# A minibinder against the DCD domain of soybean NRP-A

The target was the DCD domain of NRP-A, a DCD domain-containing protein from soybean (Glycine max).

Target sequence: ETIGGYIFVCNNDTMAENLQRQLFGLPPRYRDSVRTITPGLPIFLYNYSTHQLHGIFEAASFGGSNIDPTAWEDKKCPGESRFPAQVQVITRKVCEPLEEDSFRPILHHYDGPKFRLELSVPEALSLLDIFAN

Starting minibinder, 92 residues: GAREELFLDLQQITTDLIIQFIDYKPEDEENPDVEVEIEFHEDLLKEAIALNNVLKSLNFDEFDQKVQLEDLAKAARELIRNIRAYLKKLRQ

The site consisted mostly of loops. Target Val9, Pro27, Tyr30, Tyr46, Tyr48, Phe83, Phe115 and Leu117 offered nonpolar surface, bordered by charged residues including Asp13, Arg29, Asp74, Lys75, Lys76 and Arg82. The starting binder met this site mainly through its first helix.

All structures and outcomes here were computed, and none was measured by experiment. Each candidate was made by swapping residues in the parent, meaning the best design up to that point.

## Helix 1 beside target Thr14 and Arg82

The first candidate carried Q11E, replacing a helix 1 glutamine that rested against target Thr14. The swap left predicted binding essentially unchanged. Glu11 kept the Thr14 contact, probably because glutamate and glutamine are so alike in shape. The starting design remained the parent.

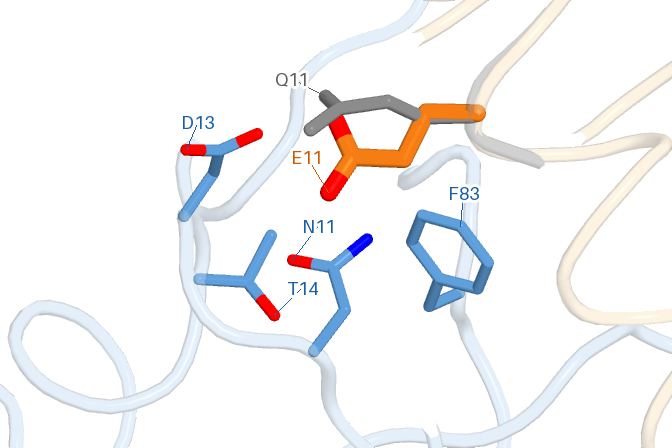
Q11E, with the old side chain in gray, the new one in orange and target Asn11, Asp13, Thr14 and Phe83 in blue. These views use one predicted model apiece and draw its polar contacts as dashes; a bond that most other predictions lack is treated as absent in the text.

L8E put an acid in place of binder Leu8, which lay against target Arg82. Of the two designs, the parent was predicted to bind far better. The candidate could not be placed reliably on the target. Although glutamate can pair with arginine, another negative charge may have been unwelcome near binder Glu5 and Asp9 and target Asp74.

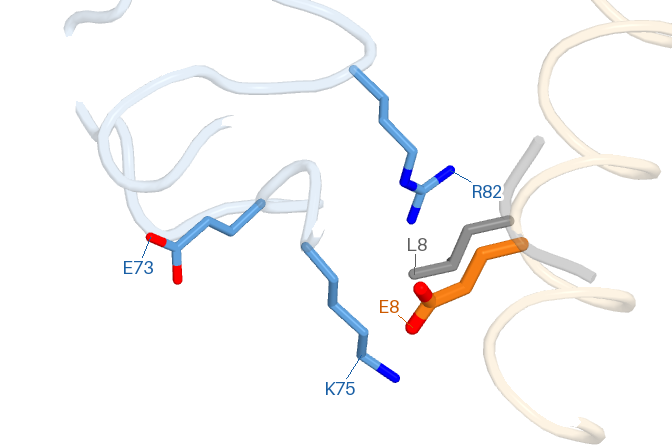
L8E beside target Glu73, Lys75 and Arg82.

L8G removed the same leucine side chain from its place against target Arg82. With this swap, predicted affinity rose slightly, and the candidate became the parent. Gly8 only grazed Arg82, but binder Glu5 gained a hydrogen bond to the target Lys75 backbone, and binder Gln11 gained hydrogen bonds to target Asn11 and Asp13. Less bulk may have let the neighboring polar groups settle.

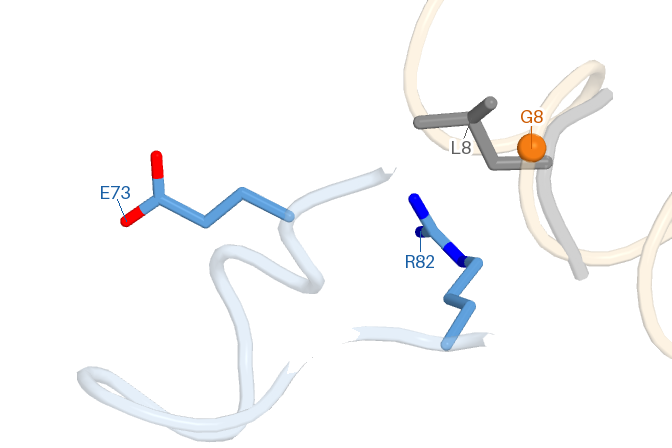
L8G beside target Glu73 and Arg82.

Q11E/Q68E changed binder Gln11, now hydrogen-bonded to target Asn11 and Asp13, and Gln68 in helix 3, which had no stable target contact. The pair left modelled binding about the same and was not kept. Glu11 held the Asn11 bond but faced Asp13 with a like charge, while Glu68 found no partner. Gains elsewhere, including binder Ile22 against target Pro113, may have offset the repulsion.

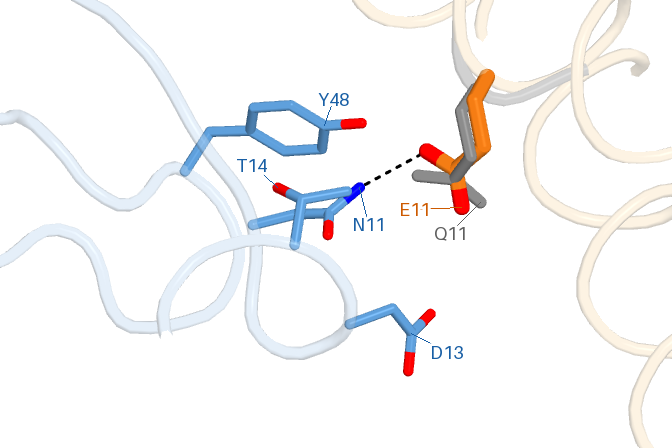
Q11E with target Asn11, Asp13, Thr14 and Tyr48.

## The nonpolar patch and its polar border

E5H/I19K altered two separate parts of helix 1. Binder Glu5 touched target Lys75 and formed a salt bridge with Arg82, while binder Ile19 nestled against target Val9, Pro27 and Tyr30. The parent was by far the better predicted binder, and the candidate had no dependable binding geometry. A lysine charge in nonpolar surroundings was a plausible cause, though losing Glu5 could also have contributed.

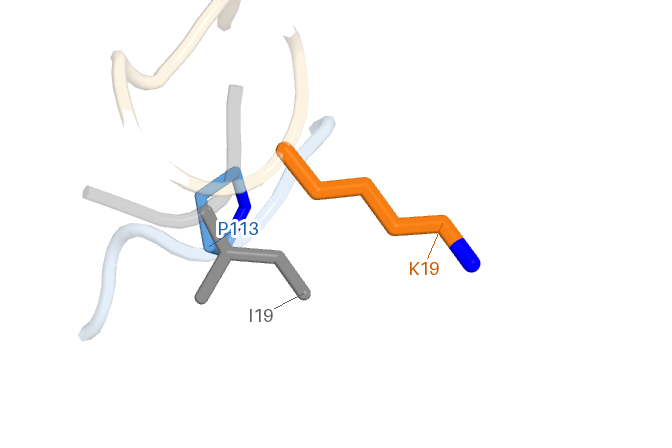
I19K with target Pro113, the old binder laid onto the new pose.

Q12L/I22Q replaced binder Gln12, which hydrogen-bonded to the target Arg82 backbone and touched Phe83, and binder Ile22, which lay against target Tyr46 and Phe115. Computed affinity fell sharply, and the model gave no trustworthy placement. Leucine could not supply the side-chain hydrogen bond, and glutamine probably suited the aromatic surface poorly, but the two effects were not separated.

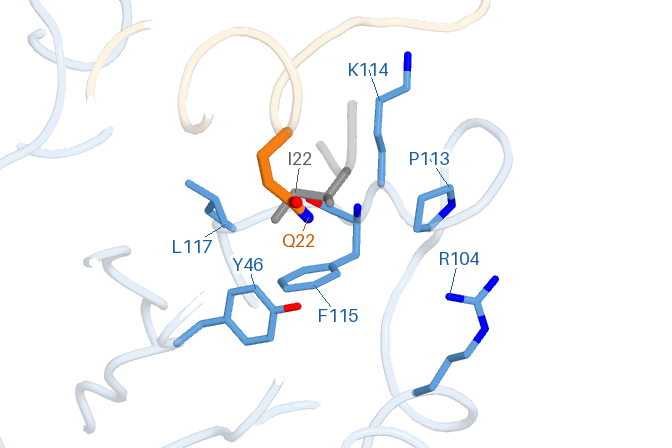
I22Q among target Tyr46, Pro113, Lys114, Phe115 and Leu117.

Q11K/I22F exchanged the binder glutamine bonded to target Asn11 and Asp13, along with Ile22, whose backbone paired with that of target Phe115. The swaps greatly weakened predicted binding and left the pose uncertain. A rigid ring may have been too large for the isoleucine's space, although the lysine could also have been responsible.

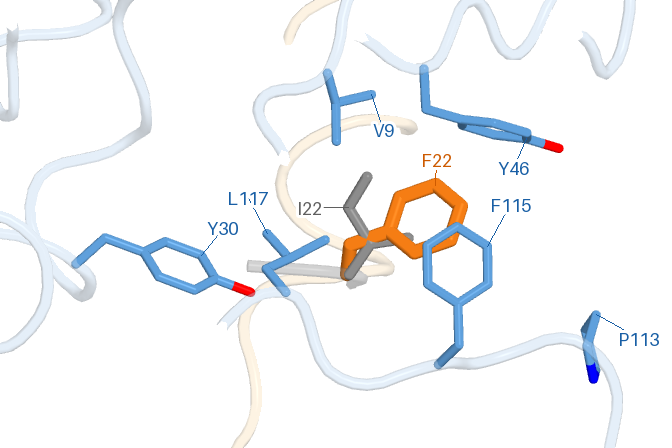
I22F with target Tyr30, Tyr46, Phe115 and Leu117, the old binder laid onto the new pose.

## The middle of helix 1

Q11E was next made alone in the Gly8 parent, where Gln11 contacted target Asn11, Asp13 and Thr14. Neither design was clearly the better predicted binder. Glu11 kept Asn11 and Thr14 but traded the Asp13 hydrogen bond for a like-charge approach. New backbone hydrogen bonds, from binder Gly8 to target Arg82 and binder Asp23 to target Lys114, may have compensated.

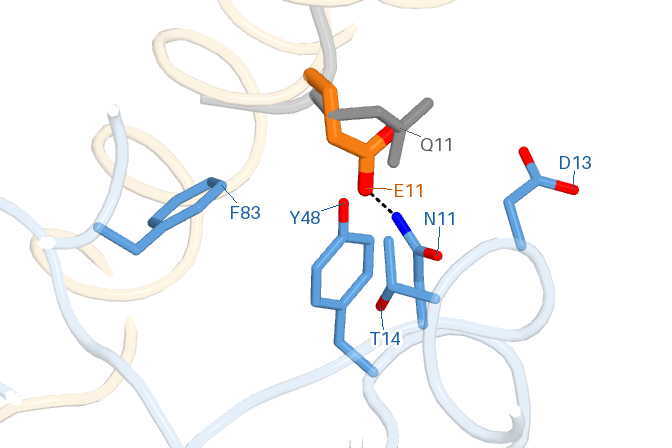
Q11E near target Asn11, Asp13, Thr14, Tyr48 and Phe83.

Q11E/T15M combined that swap with a longer side chain at binder Thr15, which touched target Phe83. Predicted affinity fell. Met15 reached target Val9, Cys10, Asn11 and Thr14 as well as Phe83, but the binder shifted, Glu11 made no bond to target Asn11, and Glu5 lost its hold on target Lys75. Since Q11E alone had been neutral, methionine was the likely cause, perhaps by displacing the helix.

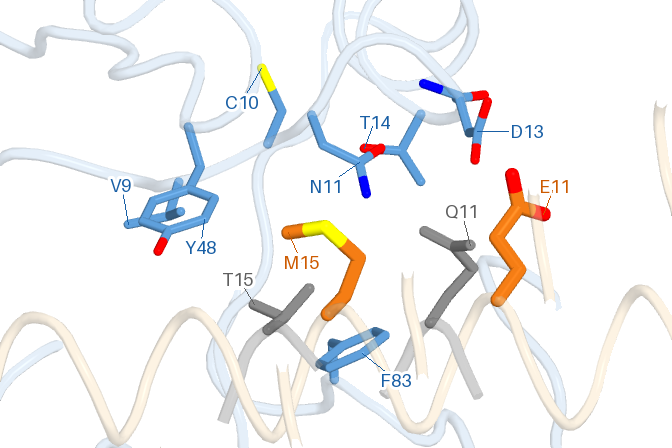
Q11E/T15M with target Val9, Cys10, Asn11, Asp13, Thr14 and Phe83.

Q12M removed the binder amide that hydrogen-bonded to the target Arg82 backbone. Modelled binding was little changed, and the parent stayed. Met12 lost that bond but still lay along target Arg82 and Phe83. The bond thus seemed dispensable, suggesting that Q12L/I22Q had suffered from leucine's branched shape or from the change at position 22.

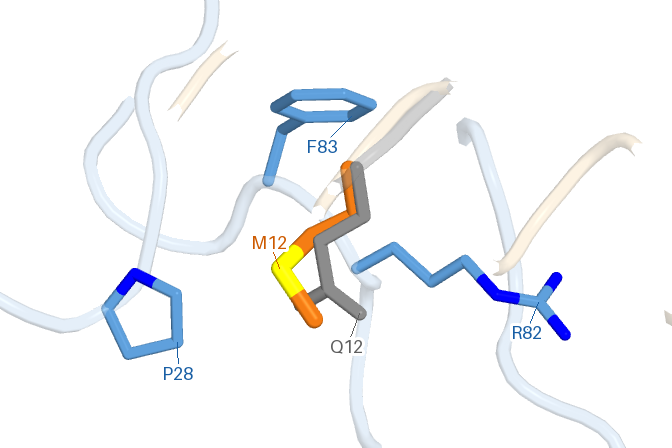
Q12M beside target Pro28, Arg82 and Phe83.

G8Q/I19T restored a side chain at binder Gly8, which skimmed target Arg82, and shortened Ile19, which met target Val9, Pro27 and Tyr30. The prediction favored neither design, so the parent was retained. Thr19 kept only Tyr30, while Gln8 reached target Lys75 and Arg82, and binder Glu4 gained a salt bridge to Lys75. Gains in one region may have balanced losses in the other.

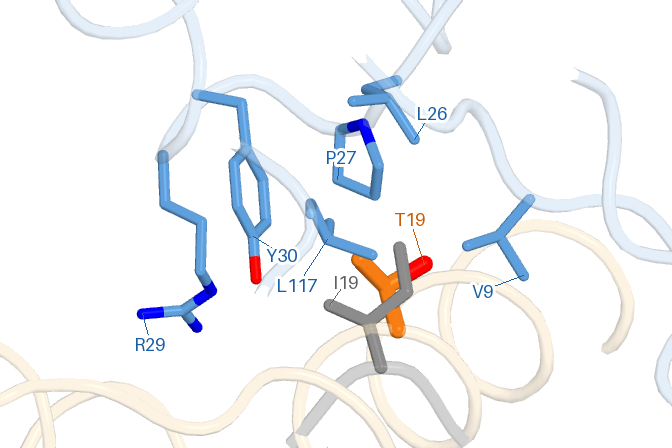
I19T among target Val9, Leu26, Pro27, Arg29, Tyr30 and Leu117.

Q11E/E47Q again replaced the binder glutamine bonded to target Asn11 and Asp13, and neutralized Glu47 in helix 2, which had no lasting target contact. Predicted affinity rose, and both swaps were carried forward. Glu11 kept the Asn11 bond and touched target Phe83, binder Thr15 reached target Val9, and binder Asp16 bonded to target Tyr30. Q11E alone had been neutral in this parent, which pointed to E47Q or the combination. Gln47 stayed off the target, so its contacts offered no explanation.

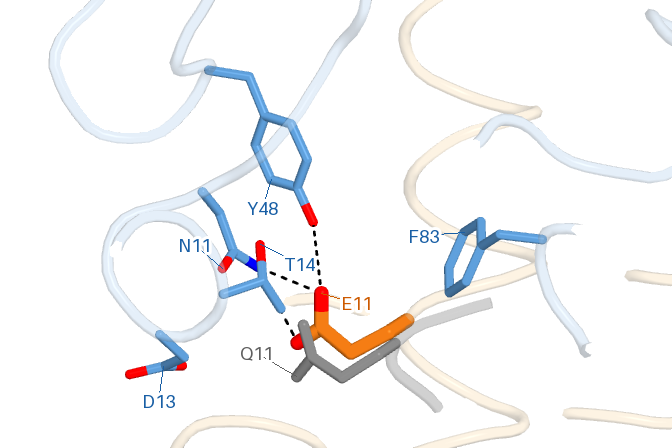
Q11E alongside target Asn11, Asp13, Thr14, Tyr48 and Phe83.

## The charged edges of the site

D9L/D23V made two binder acids nonpolar. Asp9 formed salt bridges with target Lys76 and Arg82, whereas Asp23 only brushed target His109, Lys114 and Phe115. The pair weakened predicted binding severely, and no reliable pose emerged. Loss of the salt bridges was the simplest explanation, but valine might also have disturbed the end of helix 1.

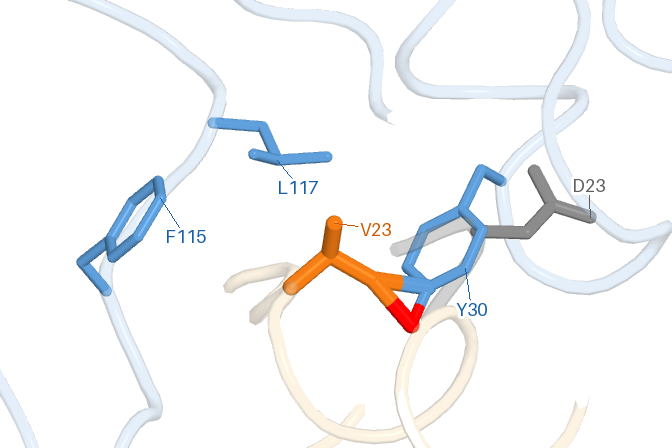
D23V with target Tyr30, Phe115 and Leu117, the old binder laid onto the new pose.

D43N/Q68E changed binder Asp43 in helix 2 and Gln68 in helix 3, neither of which consistently touched the target. The candidate was by far the better predicted binder and became the parent. The pose shifted, and binder Thr15 now leaned on and hydrogen-bonded to target Tyr48. Asn43 remained free of the target, while Glu68 met target Asp13 despite their like charges. These local contacts did not explain so large a gain. The new seating may have mattered, but neither swap could be credited alone.

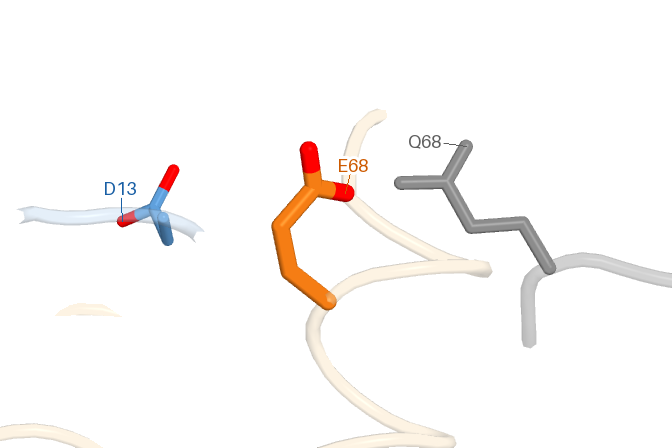
Q68E beside target Asp13, the old binder laid onto the new pose.

D16L replaced binder Asp16, which touched target Pro27 and formed a salt bridge with Arg29. Computed affinity held steady, and the swap was not kept. Leu16 still covered Pro27, and binder Gln20 gained a hydrogen bond to target Arg29, possibly making up for the lost bridge.

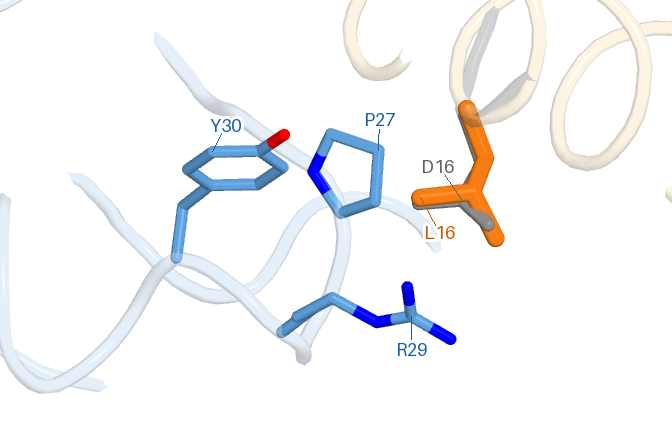
D16L with target Pro27, Arg29 and Tyr30.

E11Q/E68S neutralized the binder glutamates that sat against target Asp13. Predicted binding stayed about the same, and the parent stood. Both Gln11 and Ser68 hydrogen-bonded to Asp13, while binder Phe7 lost contact with that residue and binder Ile19 left target Leu117. Either the like charges had cost little, or these losses cancelled the relief.

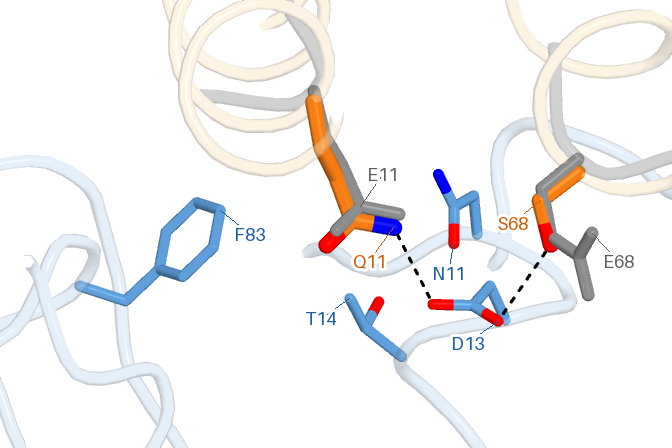
E11Q/E68S with target Asn11, Asp13, Thr14 and Phe83.

## The whole interface

The best design carried L8G/Q11E/D43N/E47Q/Q68E. It was predicted to bind far better than the starting design, and its interface was modelled with confidence.

Final sequence: GAREELFGDLEQITTDLIIQFIDYKPEDEENPDVEVEIEFHENLLKQAIALNNVLKSLNFDEFDQKVELEDLAKAARELIRNIRAYLKKLRQ

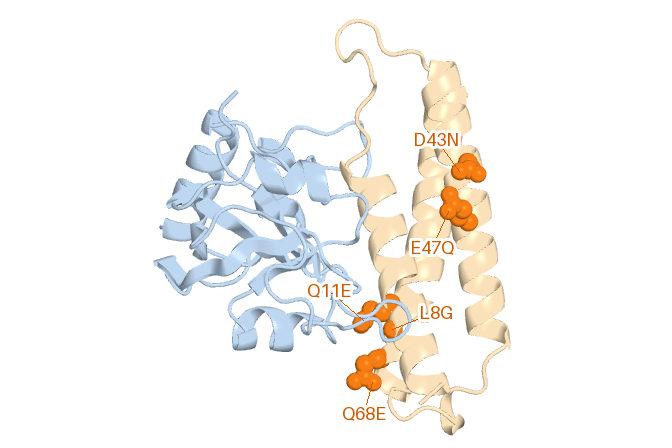
The final complex, with the target in pale blue, the binder in pale orange and side chains that differ from the start as orange spheres.

Helix 1 carried most of the modelled interface. Binder Thr15, Ile18, Ile19 and Ile22 covered the nonpolar surface, and Glu5 and Asp9 engaged the target loop bearing Lys75, Lys76 and Arg82. Helix 3 added support, with binder Asp71 bonded to target Ser49, Glu78 bonded to target His51, and Tyr86 against target Tyr110.

The predictions favored keeping a small side chain at binder position 15, isoleucine at 22, an uncharged branched residue at 19 and acids at 5 and 9, although all of this evidence came from paired swaps. Position 8 suited an uncharged residue, with glycine slightly ahead of leucine. There was latitude for glutamine or glutamate at 11, methionine at 12 and leucine at 16. Both of the larger gains came from pairs that neutralized a helix 2 acid while adding one near target Asp13, for reasons that remained unclear. The predictions argued against glutamate at 8 and methionine at 15, and against the combinations that put lysine at 19, put glutamine or phenylalanine at 22, or stripped the acids from 9 and 23.